# Nanobody substitutions against a Weissella IrrE N-terminal-like domain-containing protein

Our target was an IrrE N-terminal-like domain-containing protein from Weissella: MIPNNLEEVEALLDMKIYQAGIQLFEDEWESDDPDVAFRTNDDEYLIIMNTNFKTPYTRVHRKAHEFSHTLYSDIQHGEAYHFSPYLRNKDEVVANHGGIKILTEIIYHEMPLEERDWMKFMDVMNLPIEYESIVQECVRTA

The starting binder was this nanobody: QVQLVESGGGLVQAGGSLRLSCAASGSISSFIFIGWYRQAPGKQRELVAAILRGGTINYADSVKGRFTLSRDNAKNTVYLQMNSLKPEDTAVYYCNVLDKREYWGQGTQVTVSS

Predicted starting complex, target first:
Amino acid sequence: MIPNNLEEVEALLDMKIYQAGIQLFEDEWESDDPDVAFRTNDDEYLIIMNTNFKTPYTRVHRKAHEFSHTLYSDIQHGEAYHFSPYLRNKDEVVANHGGIKILTEIIYHEMPLEERDWMKFMDVMNLPIEYESIVQECVRTA
Amino acid sequence: QVQLVESGGGLVQAGGSLRLSCAASGSISSFIFIGWYRQAPGKQRELVAAILRGGTINYADSVKGRFTLSRDNAKNTVYLQMNSLKPEDTAVYYCNVLDKREYWGQGTQVTVSS
């Protein structure tokens, strides 16, 4: 049973980000530029959520996506990756898959399989149809 | 390419003050992150203070209330006002910018004598 209120899911996600040693910031830009994950030259990571980023995707999905970049993508030293829902390159495929995996593990890991509703996950997260196979897999294996 | 020039370091007695400056070769208003790091001999570089593109400012706990970060967009310069300095503040201080890429200044030495 996925909660309609994502506050608890986001709080658990924030805890995971802190445990990974990643600095997490919120900032309000004048532009609607996407959120960013950055790898410093000293192998530290930062995530900056732009509160003015206008997108149909939920904040918790966007944050999990950036966190997935720091875990699974090969961010070059001194470079940034911005949030992108498109599956056009390897790093964005990895980040989108990894983000969904992180969220489904948070939500479902103690939930029996028969109670896991992947269609509800799609609806609550406002995910487009191209995410269906990733979500089905991640929900089943959580 | 962004060039960063630090200035304002020096020798000061404990309890004293210094003001560090970081002048950028271009507009600083769009930089994602402008920060000061410091590194003491034999230690890892640590973040001291940062100002984000939208104006959010963060400080390390060890300097809160003593250091003040400010930005002058007209001069493309960021300032670190360091008050109530302690010997443990002794380090090389580096200006750091995150834009599309990461840039560093060459560093300025701050030495606080007891």
């Amino acid at each position: 049973m996925i909660p309609n209120n994502l506050e608890e899911v986001e709080a658990l996600l924030d805890m995971k980000i802190y445990q990974a040693g990643i600095q997490l910031f919120e900032d309000e830009w004048e532009s609607d530029d996407p959120d960013v994950a950055f790898r410093t030259n000293d192998d530290e990571y930062l995530i900056i959520m732009n509160t003015n980023f206008k997108t149909p995707y939920t904040r918790v999905h966007r944050k999990a996506h950036e966190f997935s970049h720091t875990l699974y993508s090969d961010i070059q030293h001194g470079e940034a990756y911005h949030f992108s829902p498109y599956l056009r390159n390897k790093d964005e495929v990895v980040a989108n898959h990894g983000g969904i995996k992180i969220l489904t593990e948070i939500i479902y890991h103690e939930m029996p399989l028969e109670e896991r509703d992947w269609m509800k996950f799609m609806d609550v997260m406002n995910l487009p149809i191209e995410y269906e196979s990733i979500v089905q897999e991640c929900v089943r294996t959580a | 390419q962004v060039q960063l020039v630090e200035s304002g370091g020096g020798l000061v007695q404990a309890g004293g003050s210094l003001r560090l400056s970081c002048a950028a070769s271009g507009s600083i208003s769009s930089f994602i992150f402008i920060g000061w790091y410091r590194q003491a001999p034999g230690k890892q570089r640590e973040l001291v203070a940062a100002i984000l593109r939208g104006g959010t400012i963060n400080y390390a706990d060890s300097v809160k209330g003593r250091f003040t970060l400010s930005r002058d967009n007209a001069k493309n310069t960021v300032y670190l006002q360091m008050n109530s300095l302690k010997p443990e503040d002794t380090a090389v201080y580096y200006c750091n910018v995150l834009d599309k890429r990461e840039y560093w200044g060459q560093g300025t030495q701050v030495t606080v004598s007891s």

Residues are numbered sequentially along each chain, without an antibody scheme. All structures and outcomes here were computed rather than measured, with changes in binding reflecting how a structure prediction model scored each variant's interface.

The site lay across several target strands and nearby loops, with hydrophobic Phe25, Trp29, Phe38 and Leu46 among acidic and polar residues. In the binder's CDR2, Leu52 and Asn58 rested on target Phe25, while Arg53, Gly54 and Thr56 hydrogen-bonded to target Asp27. Arg53 also reached the target's Trp29, Ser31 and Asp33. Phe33 of CDR1 met target Leu46. In CDR3, Leu98 lay against target Phe38 and Leu46, and Glu102 hydrogen-bonded to target Asn41 and Gly78.

Step 1. K100R, in CDR3, came out level with the starting design in the prediction. Lysine had only grazed target Phe38, Gly78, Glu79 and Ala80, and arginine did the same. One long, positive side chain apparently served as well as the other, and the starting design remained the baseline.

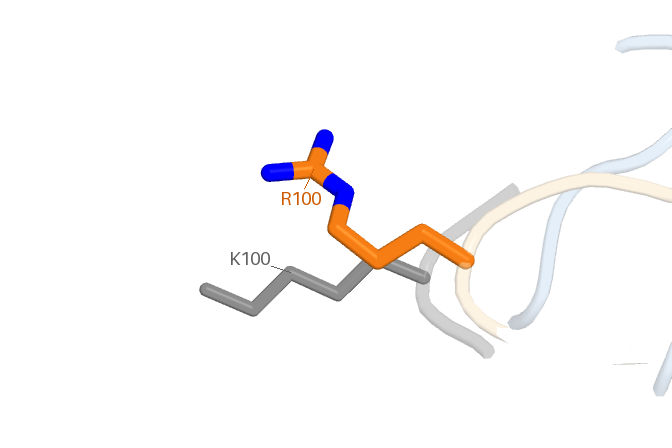
K100R is shown with the old side chain gray and the new one orange; target residues, blue in close-ups, are too distant to appear here. These views use one predicted model apiece and draw its polar contacts as dashes; the text goes by what most predictions agree on, which may be fewer bonds.

Step 2. K100L+E102K underperformed in silico and was dropped. Leu100 merely brushed target Gly78. Lys102 formed a salt bridge with target Glu44, but gave up glutamate's contacts with target Phe38 and Gly78 and some hydrogen bonding to Asn41. Binder Arg53 also lost its bond to target Ser31. The new charge pair may have been too little compensation.

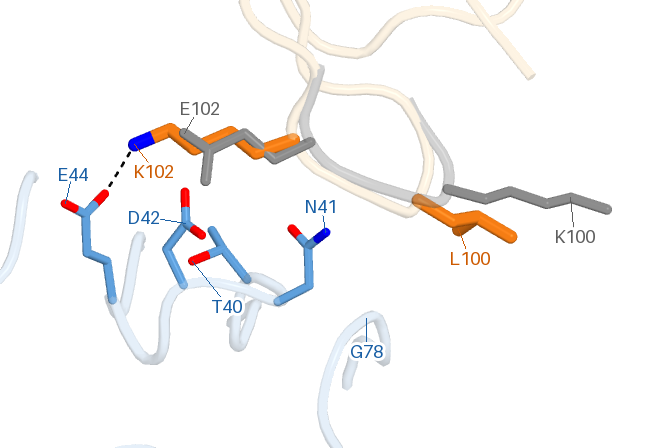
K100L+E102K is shown near target Thr40, Asn41, Glu44 and Gly78, with the old binder laid onto the new pose.

Step 3. N58I, in CDR2, made the nanobody more likely to bind, by the model. Both side chains lay against target Phe25, but isoleucine offered the ring a hydrocarbon surface in place of a polar amide, probably a better match. Binder Ile32 also picked up a contact with target Val36. This became the baseline.

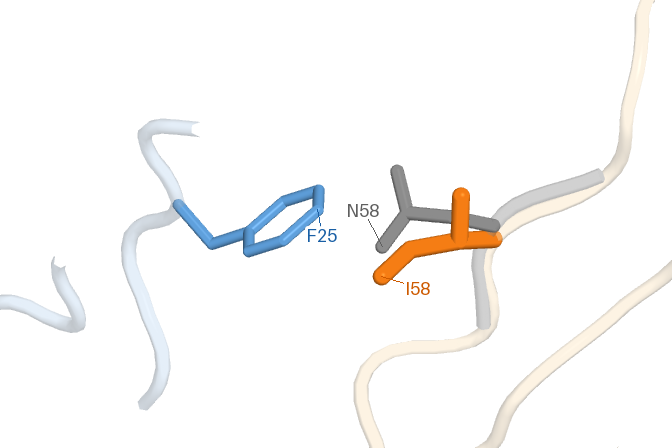
N58I is shown beside target Phe25.

Step 4. T56S+D99F came out far behind in the prediction. In CDR2, Thr56 had held target Asp27 through backbone and side-chain hydrogen bonds, whereas Ser56 hardly reached it. In CDR3, Phe99 skimmed target Phe38 just as aspartate had. Serine kept the hydroxyl, so threonine's methyl group may have helped to position it, although Phe99 could also have caused the damage.

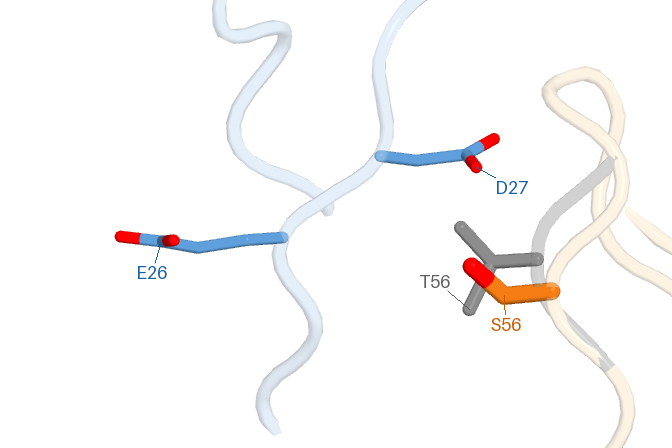
T56S is shown with target Glu26 and Asp27.

Step 5. L98W+R101F, both in CDR3, scored about the same as the baseline and was not kept. Trp98 stayed on target Phe38 and traded Leu46 for Val36 and Ile48. Phe101 still touched target Glu79 but, being uncharged, lost arginine's salt bridge. Elsewhere, gains such as a backbone bond from binder Lys100 to target Ala80 came with the loss of Arg53's bond to target Ser31. These changes may have cancelled out.

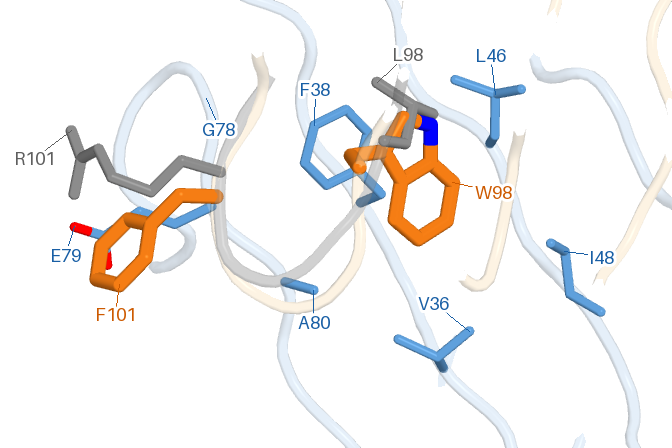
L98W+R101F is shown among target Val36, Phe38, Leu46, Ile48 and Glu79.

Step 6. With L52V+G54R, the design was far inferior by the score. Leu52 had sat against target Phe25 and Asp27, and Gly54's backbone had bonded to Asp27. Now the model could not place the binder reliably, leaving no new contacts to read. Valine may have been too short, or arginine may have disturbed a turn that needed glycine's flexibility.

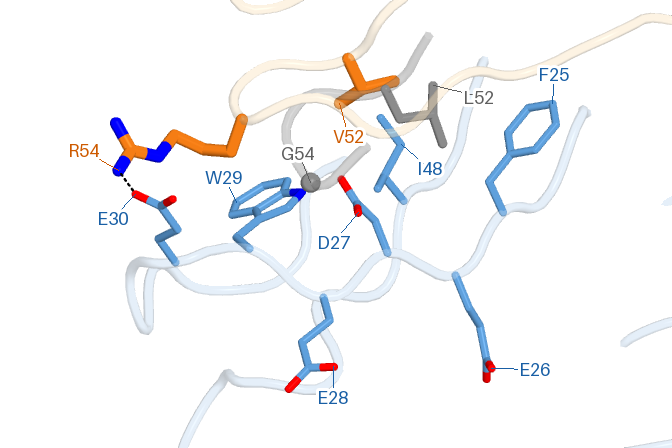
L52V+G54R is shown with target Phe25 through Glu30 and Ile48.

Step 7. I32L+L52Y+T56P left the nanobody far less likely to bind, by the model. The old residues had engaged target Val36, Phe25 and Asp27, and the new pose was again uncertain. Proline lacks both threonine's hydroxyl and a backbone NH, making it a plausible liability beside target Asp27, but this step could not separate the substitutions.

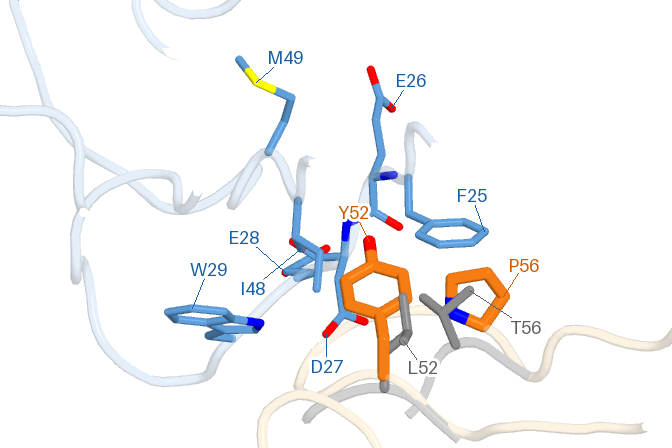
L52Y+T56P is shown near target Phe25, Asp27, Trp29 and Ile48, with the variant laid onto the earlier pose.

Step 8. L52Y alone underperformed severely in silico. Leucine's fit against target Phe25 and Asp27 gave way to a complex with no dependable arrangement. Tyrosine was thus enough to cause a drop like the previous one, perhaps because its large, polar-tipped ring did not fit the space leucine had filled.

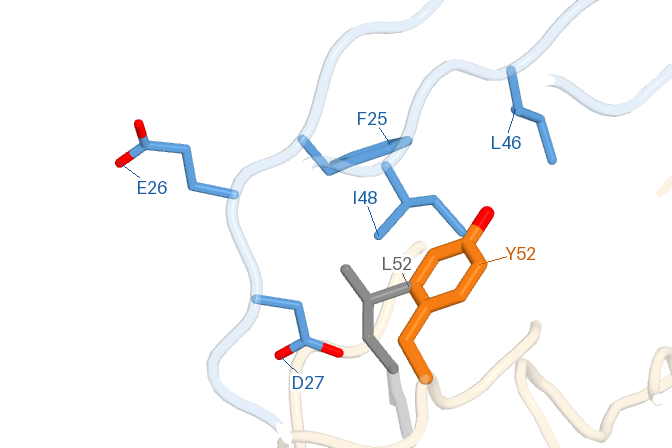
L52Y is shown with target Phe25, Asp27, Leu46 and Ile48.

Step 9. I58N+L98M+D99N fell behind the baseline in the prediction. Asn58 still met target Phe25, Met98 kept target Phe38 and Leu46, and Asn99 stayed peripheral. Binder Phe33 even gained target Phe25, so the contacts did not explain the decline. It was, however, consistent with undoing the gain from step 3.

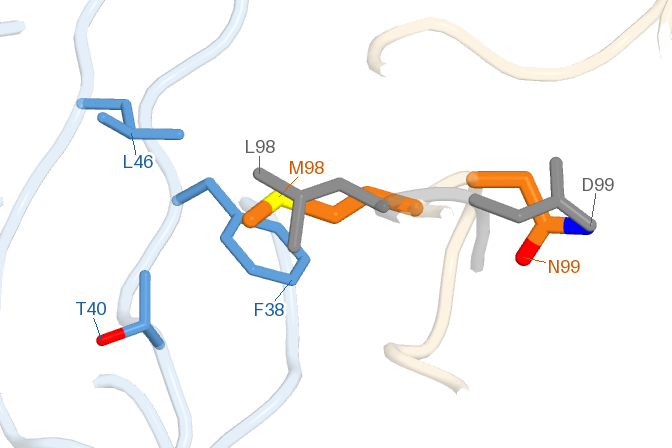
L98M+D99N is shown near target Phe38, Thr40 and Leu46.

Step 10. L98F+R101K was inferior by the score. Phe98 kept target Phe38 but left Leu46 for the stretch from Gly78 to Ala80. Lys101, despite its positive charge, did not preserve the salt bridge to target Glu79, and binder Glu102 slipped off target Phe38. A new salt bridge from framework Arg45 to target Asp42 apparently did not make up the difference.

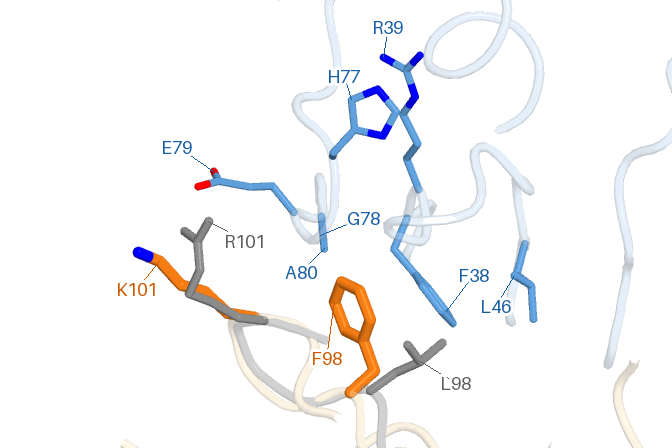
L98F+R101K is shown with target Phe38, Leu46 and His77 through Ala80.

Step 11. I58V made binding less likely, by the model. Valine, one carbon smaller, still touched target Phe25, but binder Ile32 lost target Val36, while Arg45 again paired with target Asp42. Since isoleucine had beaten both asparagine and valine, this position probably rewarded reach as well as hydrophobicity. The step 3 design remained the baseline.

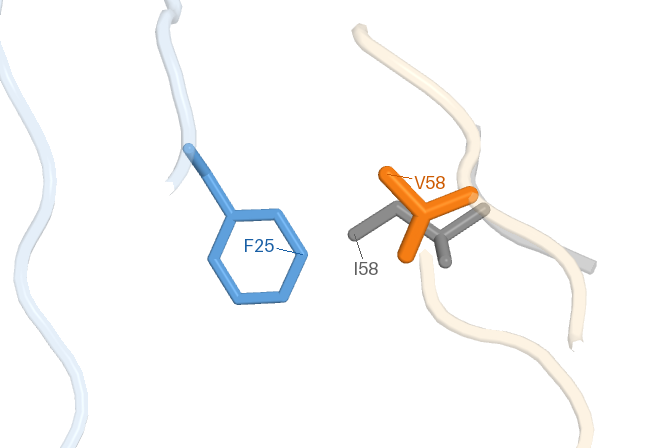
I58V is shown beside target Phe25.

Step 12. I32L+L98K outperformed the baseline in silico and replaced it. In CDR1, Leu32 kept target Val36 and added Trp29. Lys98 lay on target Phe38 and Leu46 as leucine had, presumably through its hydrocarbon stem, and its charge may have suited the acidic surroundings. Neither substitution could be credited alone. The gain came even though binder Phe33 lost target Leu46 and Arg53 lost its links to target Ser31 and Asp33.

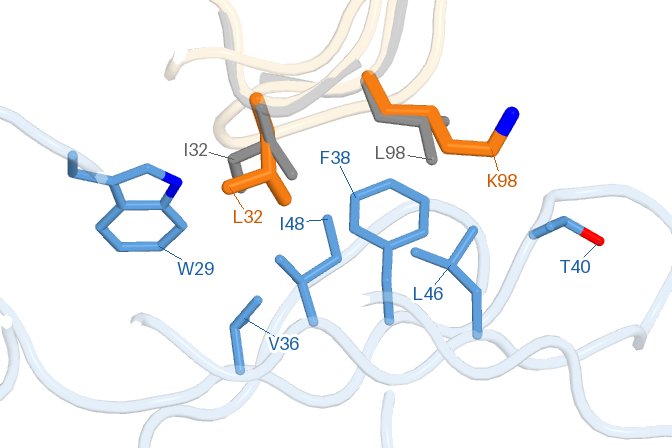
I32L+L98K is shown among target Trp29, Val36, Phe38 and Leu46.

Step 13. I34T+K100T+E102A came out ahead in the prediction and became the baseline. Position 34, in CDR1, had no stable target contact before or after. Where Lys100 had been loosely engaged, Thr100 settled against target Phe38 and Ala80 and hydrogen-bonded to the backbone of Gly78. Ala102 released target Phe38 and Gly78 but kept Thr40 and a backbone bond to Asn41.

Shrinking residue 102 may have made room for Thr100, though the substitutions were not tested singly. Elsewhere, binder Leu32 exchanged target Val36 for Phe38, Phe33 met target Phe25, and Arg53 regained target Ser31. In this design, Lys98 also formed a salt bridge with target Glu44.

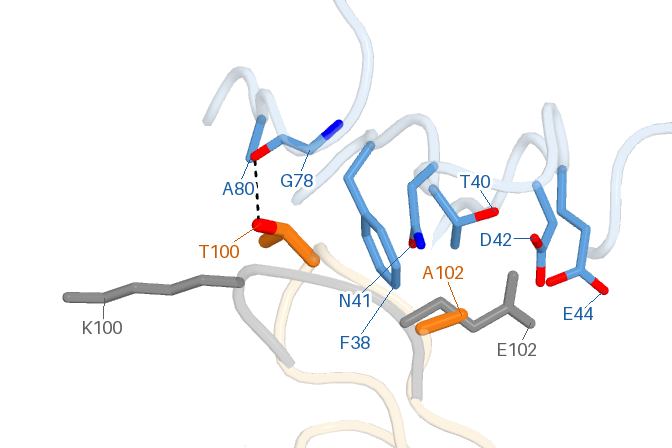
K100T+E102A is shown near target Phe38, Thr40, Asn41, Gly78 and Ala80, with the old binder laid onto the new pose.

Step 14. L32V+L52Y proved far inferior by the score. The leucines had covered target Trp29, Phe38, Phe25 and Asp27, and without them the model found no trustworthy placement. Given step 8, tyrosine was the likely cause, and valine's effect remained unknown.

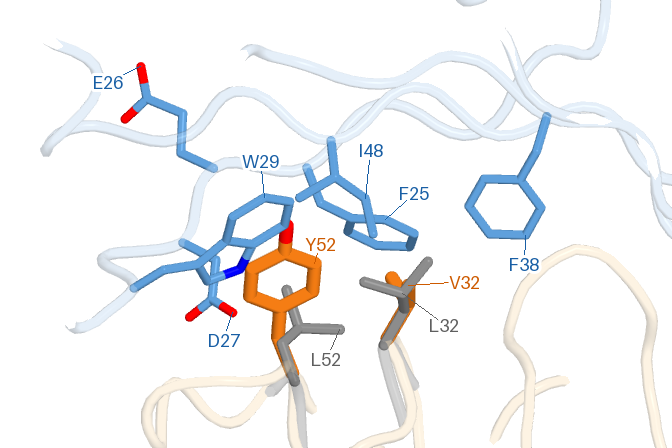
L32V+L52Y is shown near target Phe25, Asp27, Trp29 and Phe38, with the variant laid onto the earlier pose.

Step 15. L32I+K98M+A102E finished far behind the baseline in the prediction. Ile32 went back to target Val36, leaving Trp29 and Phe38. Met98 kept target Phe38 and Leu46 but lost Thr40 and the Glu44 salt bridge. Glu102 recovered target Phe38 and Gly78 just as Thr100 lost its hold on them, suggesting that these binder positions competed for one patch. Richer contacts at one residue had not made a better predicted interface.

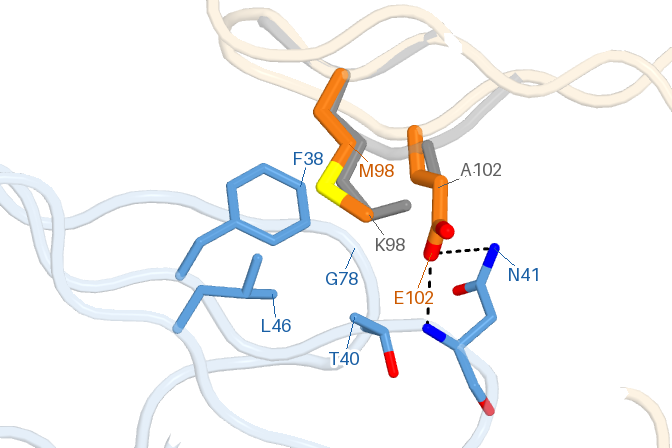
K98M+A102E is shown with target Phe38, Thr40, Asn41, Leu46 and Gly78, with the old binder laid onto the new pose.

The best design was therefore the one from step 13, carrying I32L+I34T+N58I+L98K+K100T+E102A. Its interface was confidently predicted, and by the model it was far more likely to bind than the start.

Its sequence was: QVQLVESGGGLVQAGGSLRLSCAASGSISSFLFTGWYRQAPGKQRELVAAILRGGTIIYADSVKGRFTLSRDNAKNTVYLQMNSLKPEDTAVYYCNVKDTRAYWGQGTQVTVSS

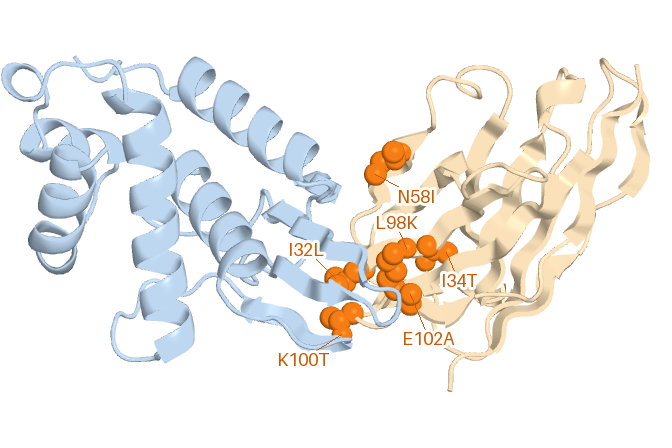
The final complex is shown with the target pale blue, the binder pale orange and the side chains that differ from the start as orange spheres.

So what did this target want? In CDR2, the predictions favored aliphatic side chains on target Phe25, namely Leu52 and Ile58, with Arg53, Gly54 and Thr56 retained for hydrogen bonding to target Asp27. Around target Trp29 and Phe38, they favored Leu32 together with a CDR3 carrying Lys98, whose stem covered hydrophobic surface while its charge reached target Glu44. A compact hydrogen-bonding Thr100 and a small Ala102 completed that loop. These CDR1 and CDR3 preferences emerged only in combinations.

The predictions argued most clearly against tyrosine at binder position 52, and also against asparagine or valine at 58. They disfavored combinations that replaced Gly54 or Thr56, or that removed Leu32, Lys98 and Ala102 together, and designs with an aromatic residue at 98 brought no predicted gain.